# Substitutions in an antibody Fv against riboflavin kinase

The target was riboflavin kinase from Bacillaceae.

Target sequence (residues cited without a prefix): MRENEYLNLPDLQFFLWCQKNYRINKGVFNTIDNWFYTNGVVSIIHRRIYILAFLEFVKREDADFKKRKYIRFGNGGLSKKLHQFMNEIMEQ

Starting Fv (H: heavy, L: light, each numbered sequentially): VH: QVQLVQSGAEVKKPGSSVKVSCKASGGTGKLYIINWVRQAPGQGLEWMGGIVHLLGIANYAQKFQGRVTITADKSTSTAYMELSSLRSEDTAVYYCARKDLGIRVSPEDKYVWGQGTTVTVSS VL: QSVLTQPPSASGTPGQRVTISCSGSSSDFATYGVNWYQQLPGTAPKLLIYDNNKRPSGVPDRFSGSKSGTSASLAISGLQSEDEADYYCAAHDDTTIAIVFGGGIKLTVL

In silico complex, binder last:
């Protein structure tokens, strides 16, 4: 499977790809997806791009990521990390 | 305001490859797509592929699958398009075009085009 | 490989209003953002309209865009001789991160 083909996968397969590469469970994945939707990212493909960029942001900021069984968001949890991501990537 | 500056014109022989660069400056958003679009003499605009610059994720038009490679260098804000196994039909002006994916993007930064790079393929 | 359908040519006289059409074949077209480009002979394309109906700074307000269903339109009011050019529609495909171009329409000003 070529790298760019995972953006077009059916929803379950896209989640499974994210689970494999970022160690994210379904509940958390759905929470992130809904958060971007409610914040104006209504296109499915744009939202997948945002999700991947966010997961990569979390991975790069976690020096212990390779040791984790599951993805971690640090102090303040998922909500704080999502706001940090938006400030970092979007309008400052 | 975002600007895209492309590398200079190229003259190539059939069977060779060409690599065109596209350097972005002046923008603050980090989530955008760089598209590559070409136009042969007397012909229309043709999408070749695009890349999500931050992630390095590329998608290609079926016509160019296997011959085109699009890459990104985040440290220099530069995207590259490489087209291999060149033929005379590949003679064209090649453009890069940036689409900002941000939620609140100023109108002048939403869609930006480079100046174009002329590639001539001749024996 | 998808293509938007544009008539190959159109014409008008100075002062008239001309409408240039662009159509997609699927319901997915309704979710695309449509851009319009003007290309004068021997020059690079110039963005006239983005995201269906928005004008960049520097584009006169006699250029306007609209989109409804599977069709998009570029309207040019107060037609001038310098408007003689090729016009392309482009749809930004939100399902595959692709751009779909129309074949272009040559506008002649009589």

All structures and effects on binding were computed, not measured.

## Trial 1: H:L55D/H:G56Y

In CDR-H2, H:L55 lay against target residues L52 and A53, and H:G56 grazed E3. With aspartate and tyrosine in their places, the design ranked far worse, and no reliable complex emerged. A charge on a nonpolar patch or crowding by the ring could have been responsible.

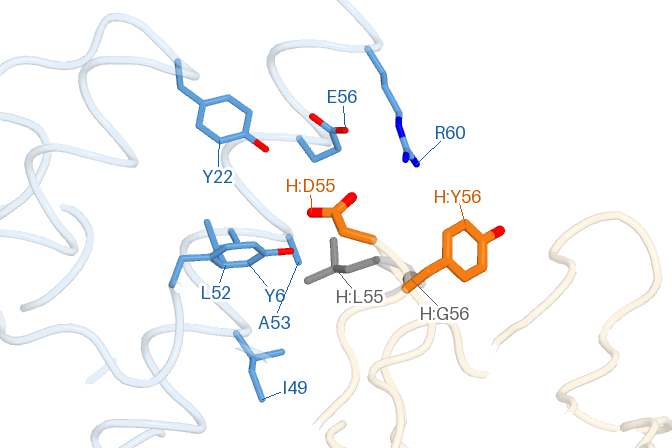
H:L55D/H:G56Y near L52 and A53, with old side chains gray, new ones orange and target residues blue. Dashes in these pictures mark polar contacts in a single prediction; the text follows the consensus of the predictions, so the two can differ.

## Trial 2: H:I57L/H:I103S

H:I57 in CDR-H2 rested on N4, Y6 and L7, while H:I103 in CDR-H3 met V41. Predicted affinity was much lower after the double substitution. The Fv could not be placed with confidence, perhaps because of leucine's different branching, serine's smaller polar side chain, or both.

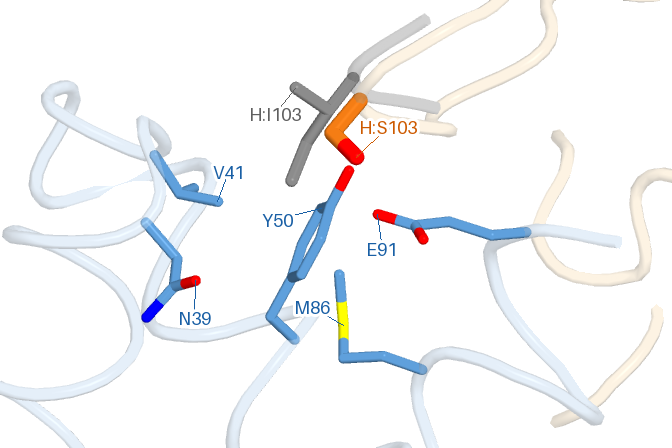
H:I103S with V41, Y50 and M86.

## Trial 3: H:L101Q/H:G102E

In CDR-H3, H:L101 contacted H46 and I49 and shared a backbone hydrogen bond with Y50, which H:G102 brushed. The modelled interaction became much weaker. H:Q101 kept H46 and Y50 but lost I49, H:E102 reached I89, and H:I103 gained contact with Y50. These gains apparently could not offset the lost nonpolar packing or the replacement of a flexible glycine.

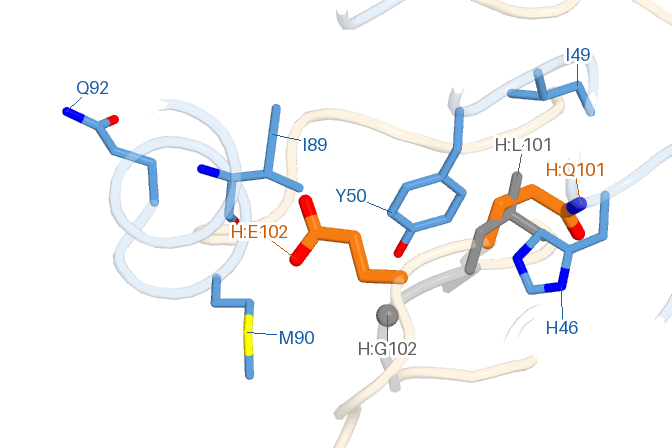
H:L101Q/H:G102E with H46, I49, Y50 and I89.

## Trial 4: H:L54I/H:L55D

H:L54 in CDR-H2 only skimmed A53 and I89, whereas H:L55 sat against L52 and A53. Substituting both was predicted to diminish binding sharply, and the binding geometry was uncertain. H:L55D, shared with trial 1, was the likelier cause, although it was never tested alone.

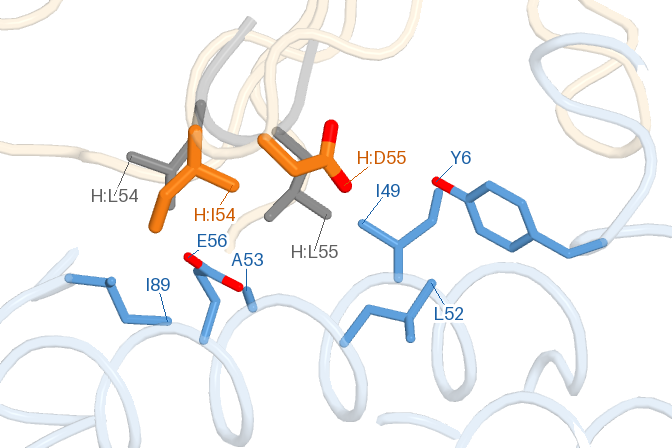
H:L54I/H:L55D with L52, A53, E56 and I89.

## Trial 5: L:I97A

L:I97 in CDR-L3 lightly touched I45 and I49. Alanine there ranked worse than the running best. It settled against I45, while H:K30 lost its bonds to E88 and I89, H:L31 traded I89 for A53, and H:R104 paired with E91. The smaller side chain may have let the whole Fv shift.

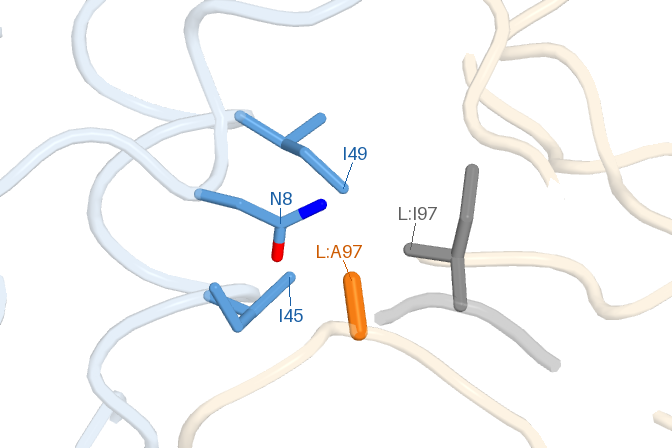
L:I97A with N8, I45 and I49.

## Trial 6: H:R104K

H:R104 in CDR-H3 had no lasting contact with the target. Lysine gave higher predicted affinity, and this design became the running best. H:K104 likewise had no stable partner, though L:D94 gained a main-chain hydrogen bond with I45. Local contacts did not explain the improvement.

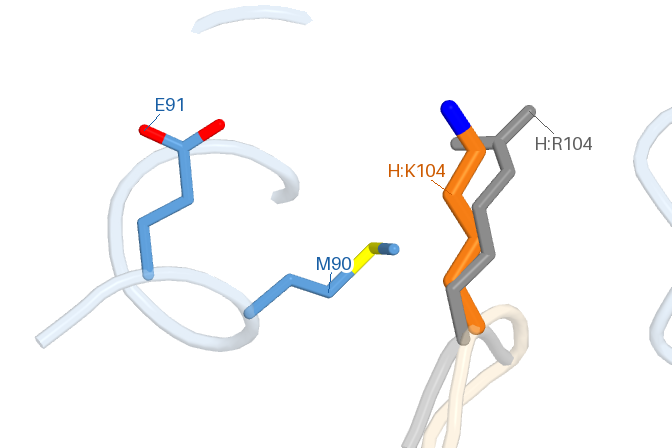
H:R104K with M90 and E91.

## Trial 7: H:V52M

H:V52 in CDR-H2 abutted I49. Methionine made the modelled interaction far weaker. It still met I49, but H:I57 lost L7, H:L101 lost H46, and L:D94 exchanged its bond to I45 for one to H46. The longer side chain probably displaced its neighbours from a snug fit.

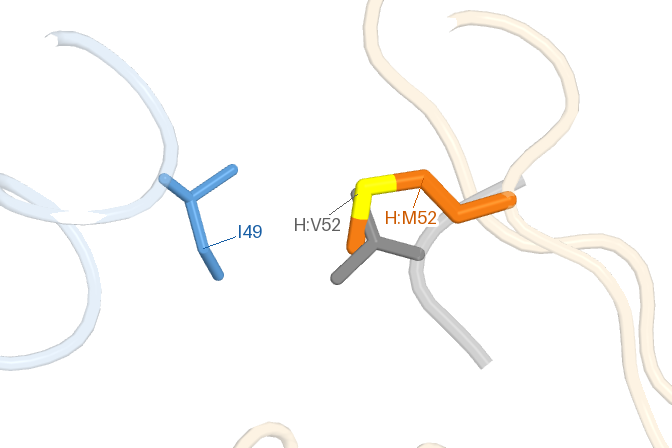
H:V52M beside I49.

## Trial 8: H:L31V

H:L31 in CDR-H1 spanned I49 and Y50. The valine variant ranked far worse. It reached only Y50, and the salt bridge from H:K30 to E88 disappeared. Valine, though also nonpolar, seemed too short for the site.

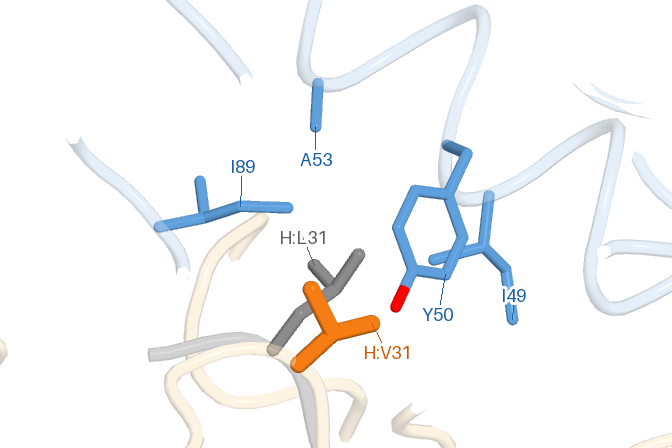
H:L31V with I49 and Y50.

## Trial 9: H:L101S

Serine replaced the CDR-H3 leucine that lay on H46 and I49 and hydrogen-bonded to Y50. Predicted affinity fell steeply, and no dependable pose was found. Consistent with trial 3, the position appeared to need a large hydrophobic side chain.

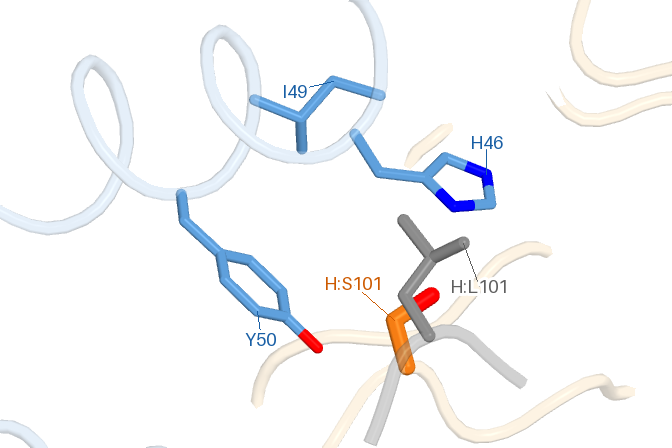
H:L101S with H46, I49 and Y50.

## Trial 10: L:T95L

L:T95 in CDR-L3 made glancing contact with N8 and I45. The substitution was predicted to diminish binding. Leucine touched the same residues just as lightly, so the contacts offered no explanation.

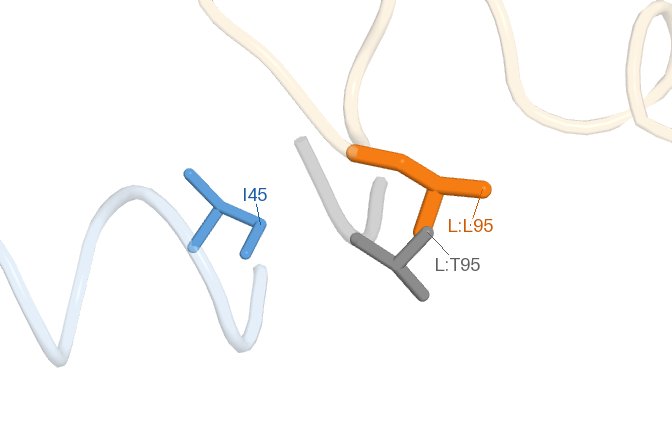
L:T95L beside I45.

## Trial 11: H:I33Q

H:I33 in CDR-H1 sat at the edge of I49. With glutamine, the modelled interaction was much weaker. The marginal contact persisted, but L:D94 lost its main-chain bond to I45. A polar amide may have been poorly suited to the nonpolar cluster around I49.

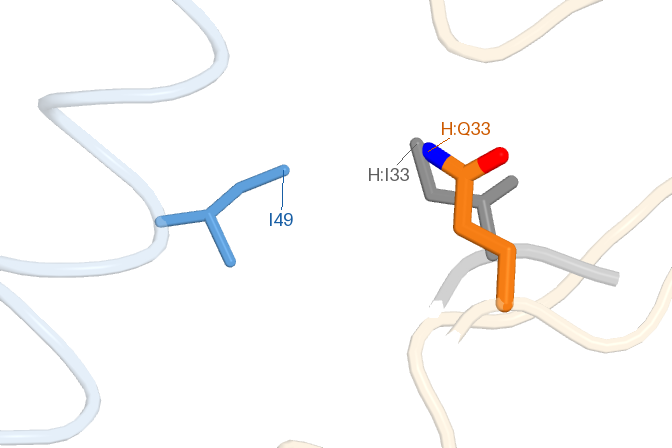
H:I33Q beside I49.

## Trial 12: H:L54K

In the running best, H:L54 of CDR-H2 merely brushed A53. Lysine lowered predicted affinity. It formed a salt bridge with E88 and leaned on I89, while H:K30 lost both partners. The new lysine seemed to compete for interactions that the Fv already had.

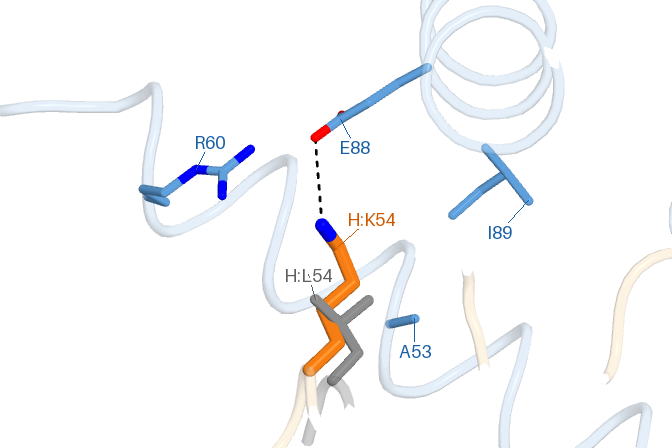
H:L54K with A53, E88 and I89.

## Trial 13: L:D94F

L:D94 in CDR-L3 hydrogen-bonded to S43 and, backbone to backbone, to I45. Phenylalanine left the ranking essentially unchanged. It only grazed S43, I45 and H46, but H:T28 and H:K30 picked up E91, and H:K104 bonded to Q92. These heavy-chain gains may have balanced the loss.

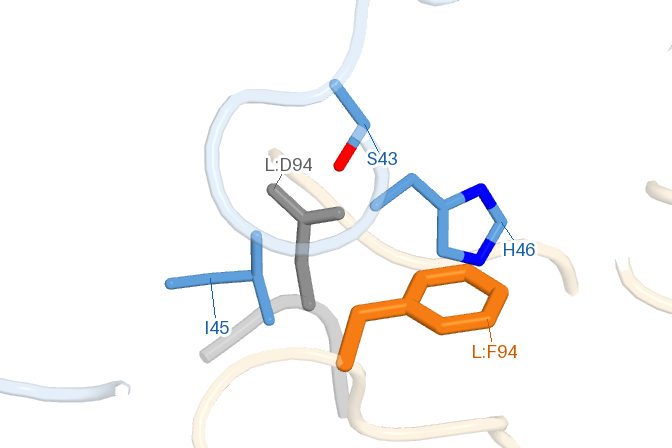
L:D94F with S43, I45 and H46, the old binder overlaid on the new pose.

## Trial 14: H:K99Q

H:K99 in CDR-H3 formed a hydrogen bond with H46. Glutamine was predicted to boost binding and joined H:R104K in the running best. It kept only faint contact with H46. Removing a charge that was costly to shield from water may have outweighed the lost bond.

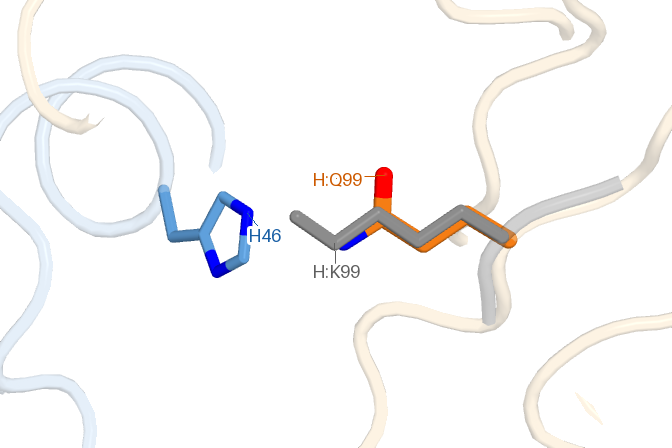
H:K99Q beside H46.

## Trial 15: H:K30R

H:K30 in CDR-H1 paired with E88 and held I89 through packing and a main-chain hydrogen bond. Predicted affinity was about the same with arginine. The packing was lost, but the salt bridge and hydrogen bond survived, and L:D94 gained a backbone bond to I44. Either positive side chain appeared adequate.

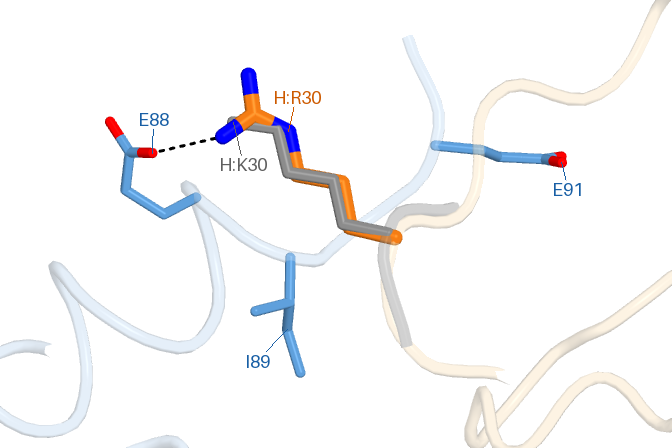
H:K30R with E88, I89 and E91.

## Trial 16: L:G33S/L:D93P

L:G33 in CDR-L1 had no persistent target contact, and L:D93 in CDR-L3 skimmed I45. The modelled interaction became stronger, and both substitutions were carried forward. Neither residue gained a contact, but L:D94 now lay against I44 and bonded to its backbone. Proline may have stiffened CDR-L3 in a suitable shape, although its effect could not be separated from the serine's.

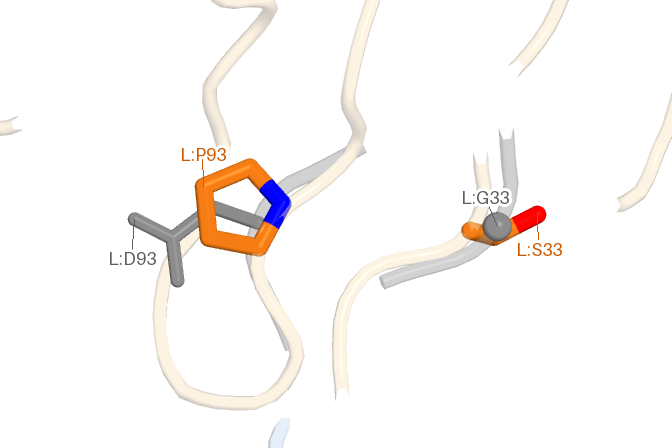
L:G33S/L:D93P, with no target residue near enough to be drawn.

## Trial 17: L:D94Q

L:D94 in CDR-L3 now engaged S43, I44 and I45 through hydrogen bonds and packing. The glutamine variant ranked about level with the running best and was not kept. Only the main-chain bond to I45 remained, suggesting that the aspartate side chain brought little net benefit.

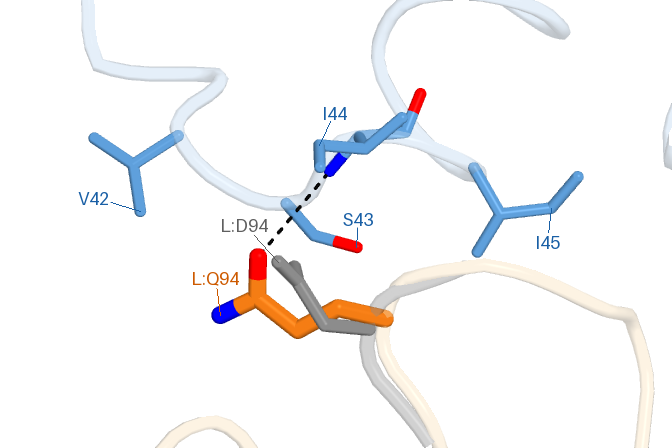
L:D94Q with S43, I44 and I45.

## Overall best: H:K99Q/H:R104K/L:G33S/L:D93P

The design from trial 16 was the overall best. It ranked far better than the starting Fv, and its interface was predicted with confidence.

Final sequence: VH: QVQLVQSGAEVKKPGSSVKVSCKASGGTGKLYIINWVRQAPGQGLEWMGGIVHLLGIANYAQKFQGRVTITADKSTSTAYMELSSLRSEDTAVYYCARQDLGIKVSPEDKYVWGQGTTVTVSS VL: QSVLTQPPSASGTPGQRVTISCSGSSSDFATYSVNWYQQLPGTAPKLLIYDNNKRPSGVPDRFSGSKSGTSASLAISGLQSEDEADYYCAAHPDTTIAIVFGGGIKLTVL

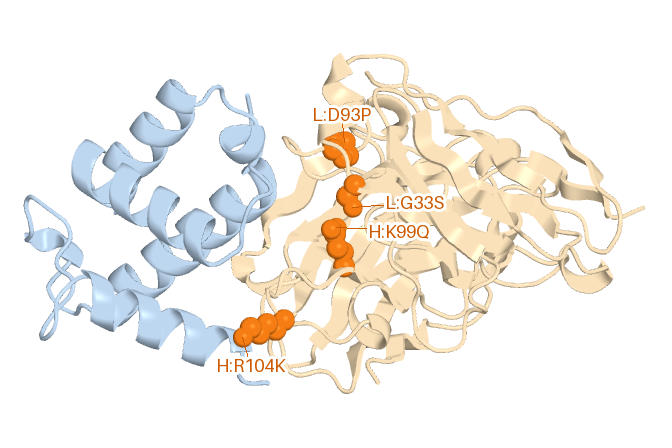
The final complex, with the target pale blue, the binder pale orange and side chains that differ from the start as orange spheres.

## What the predictions favored

The predictions favored closely fitted aliphatic side chains on the target's helical surface around I49. H:L31, H:V52, H:L101 and L:I97 converged on that residue, flanked by H:L55 on L52 and A53, H:I57 on N4, Y6 and L7, and H:I103 on V41 and M86. Single substitutions supported leucine at H:31 and H:101, compact valine at H:52, and isoleucine at H:33 and L:97. Evidence for the flanking positions came only from paired substitutions.

Polar contacts surrounded this core. Lysine or arginine at H:30 paired with E88, H:N59 and L:T96 hydrogen-bonded to N8, and the backbone of L:94 bonded to I44 and I45, although that position tolerated quite different side chains.

The changes to avoid were shortening or lengthening the core side chains, making them polar, and adding a rival for E88 at H:54. Predicted gains came from leaving the core intact and altering nearby loop residues that ended up with little or no direct target contact.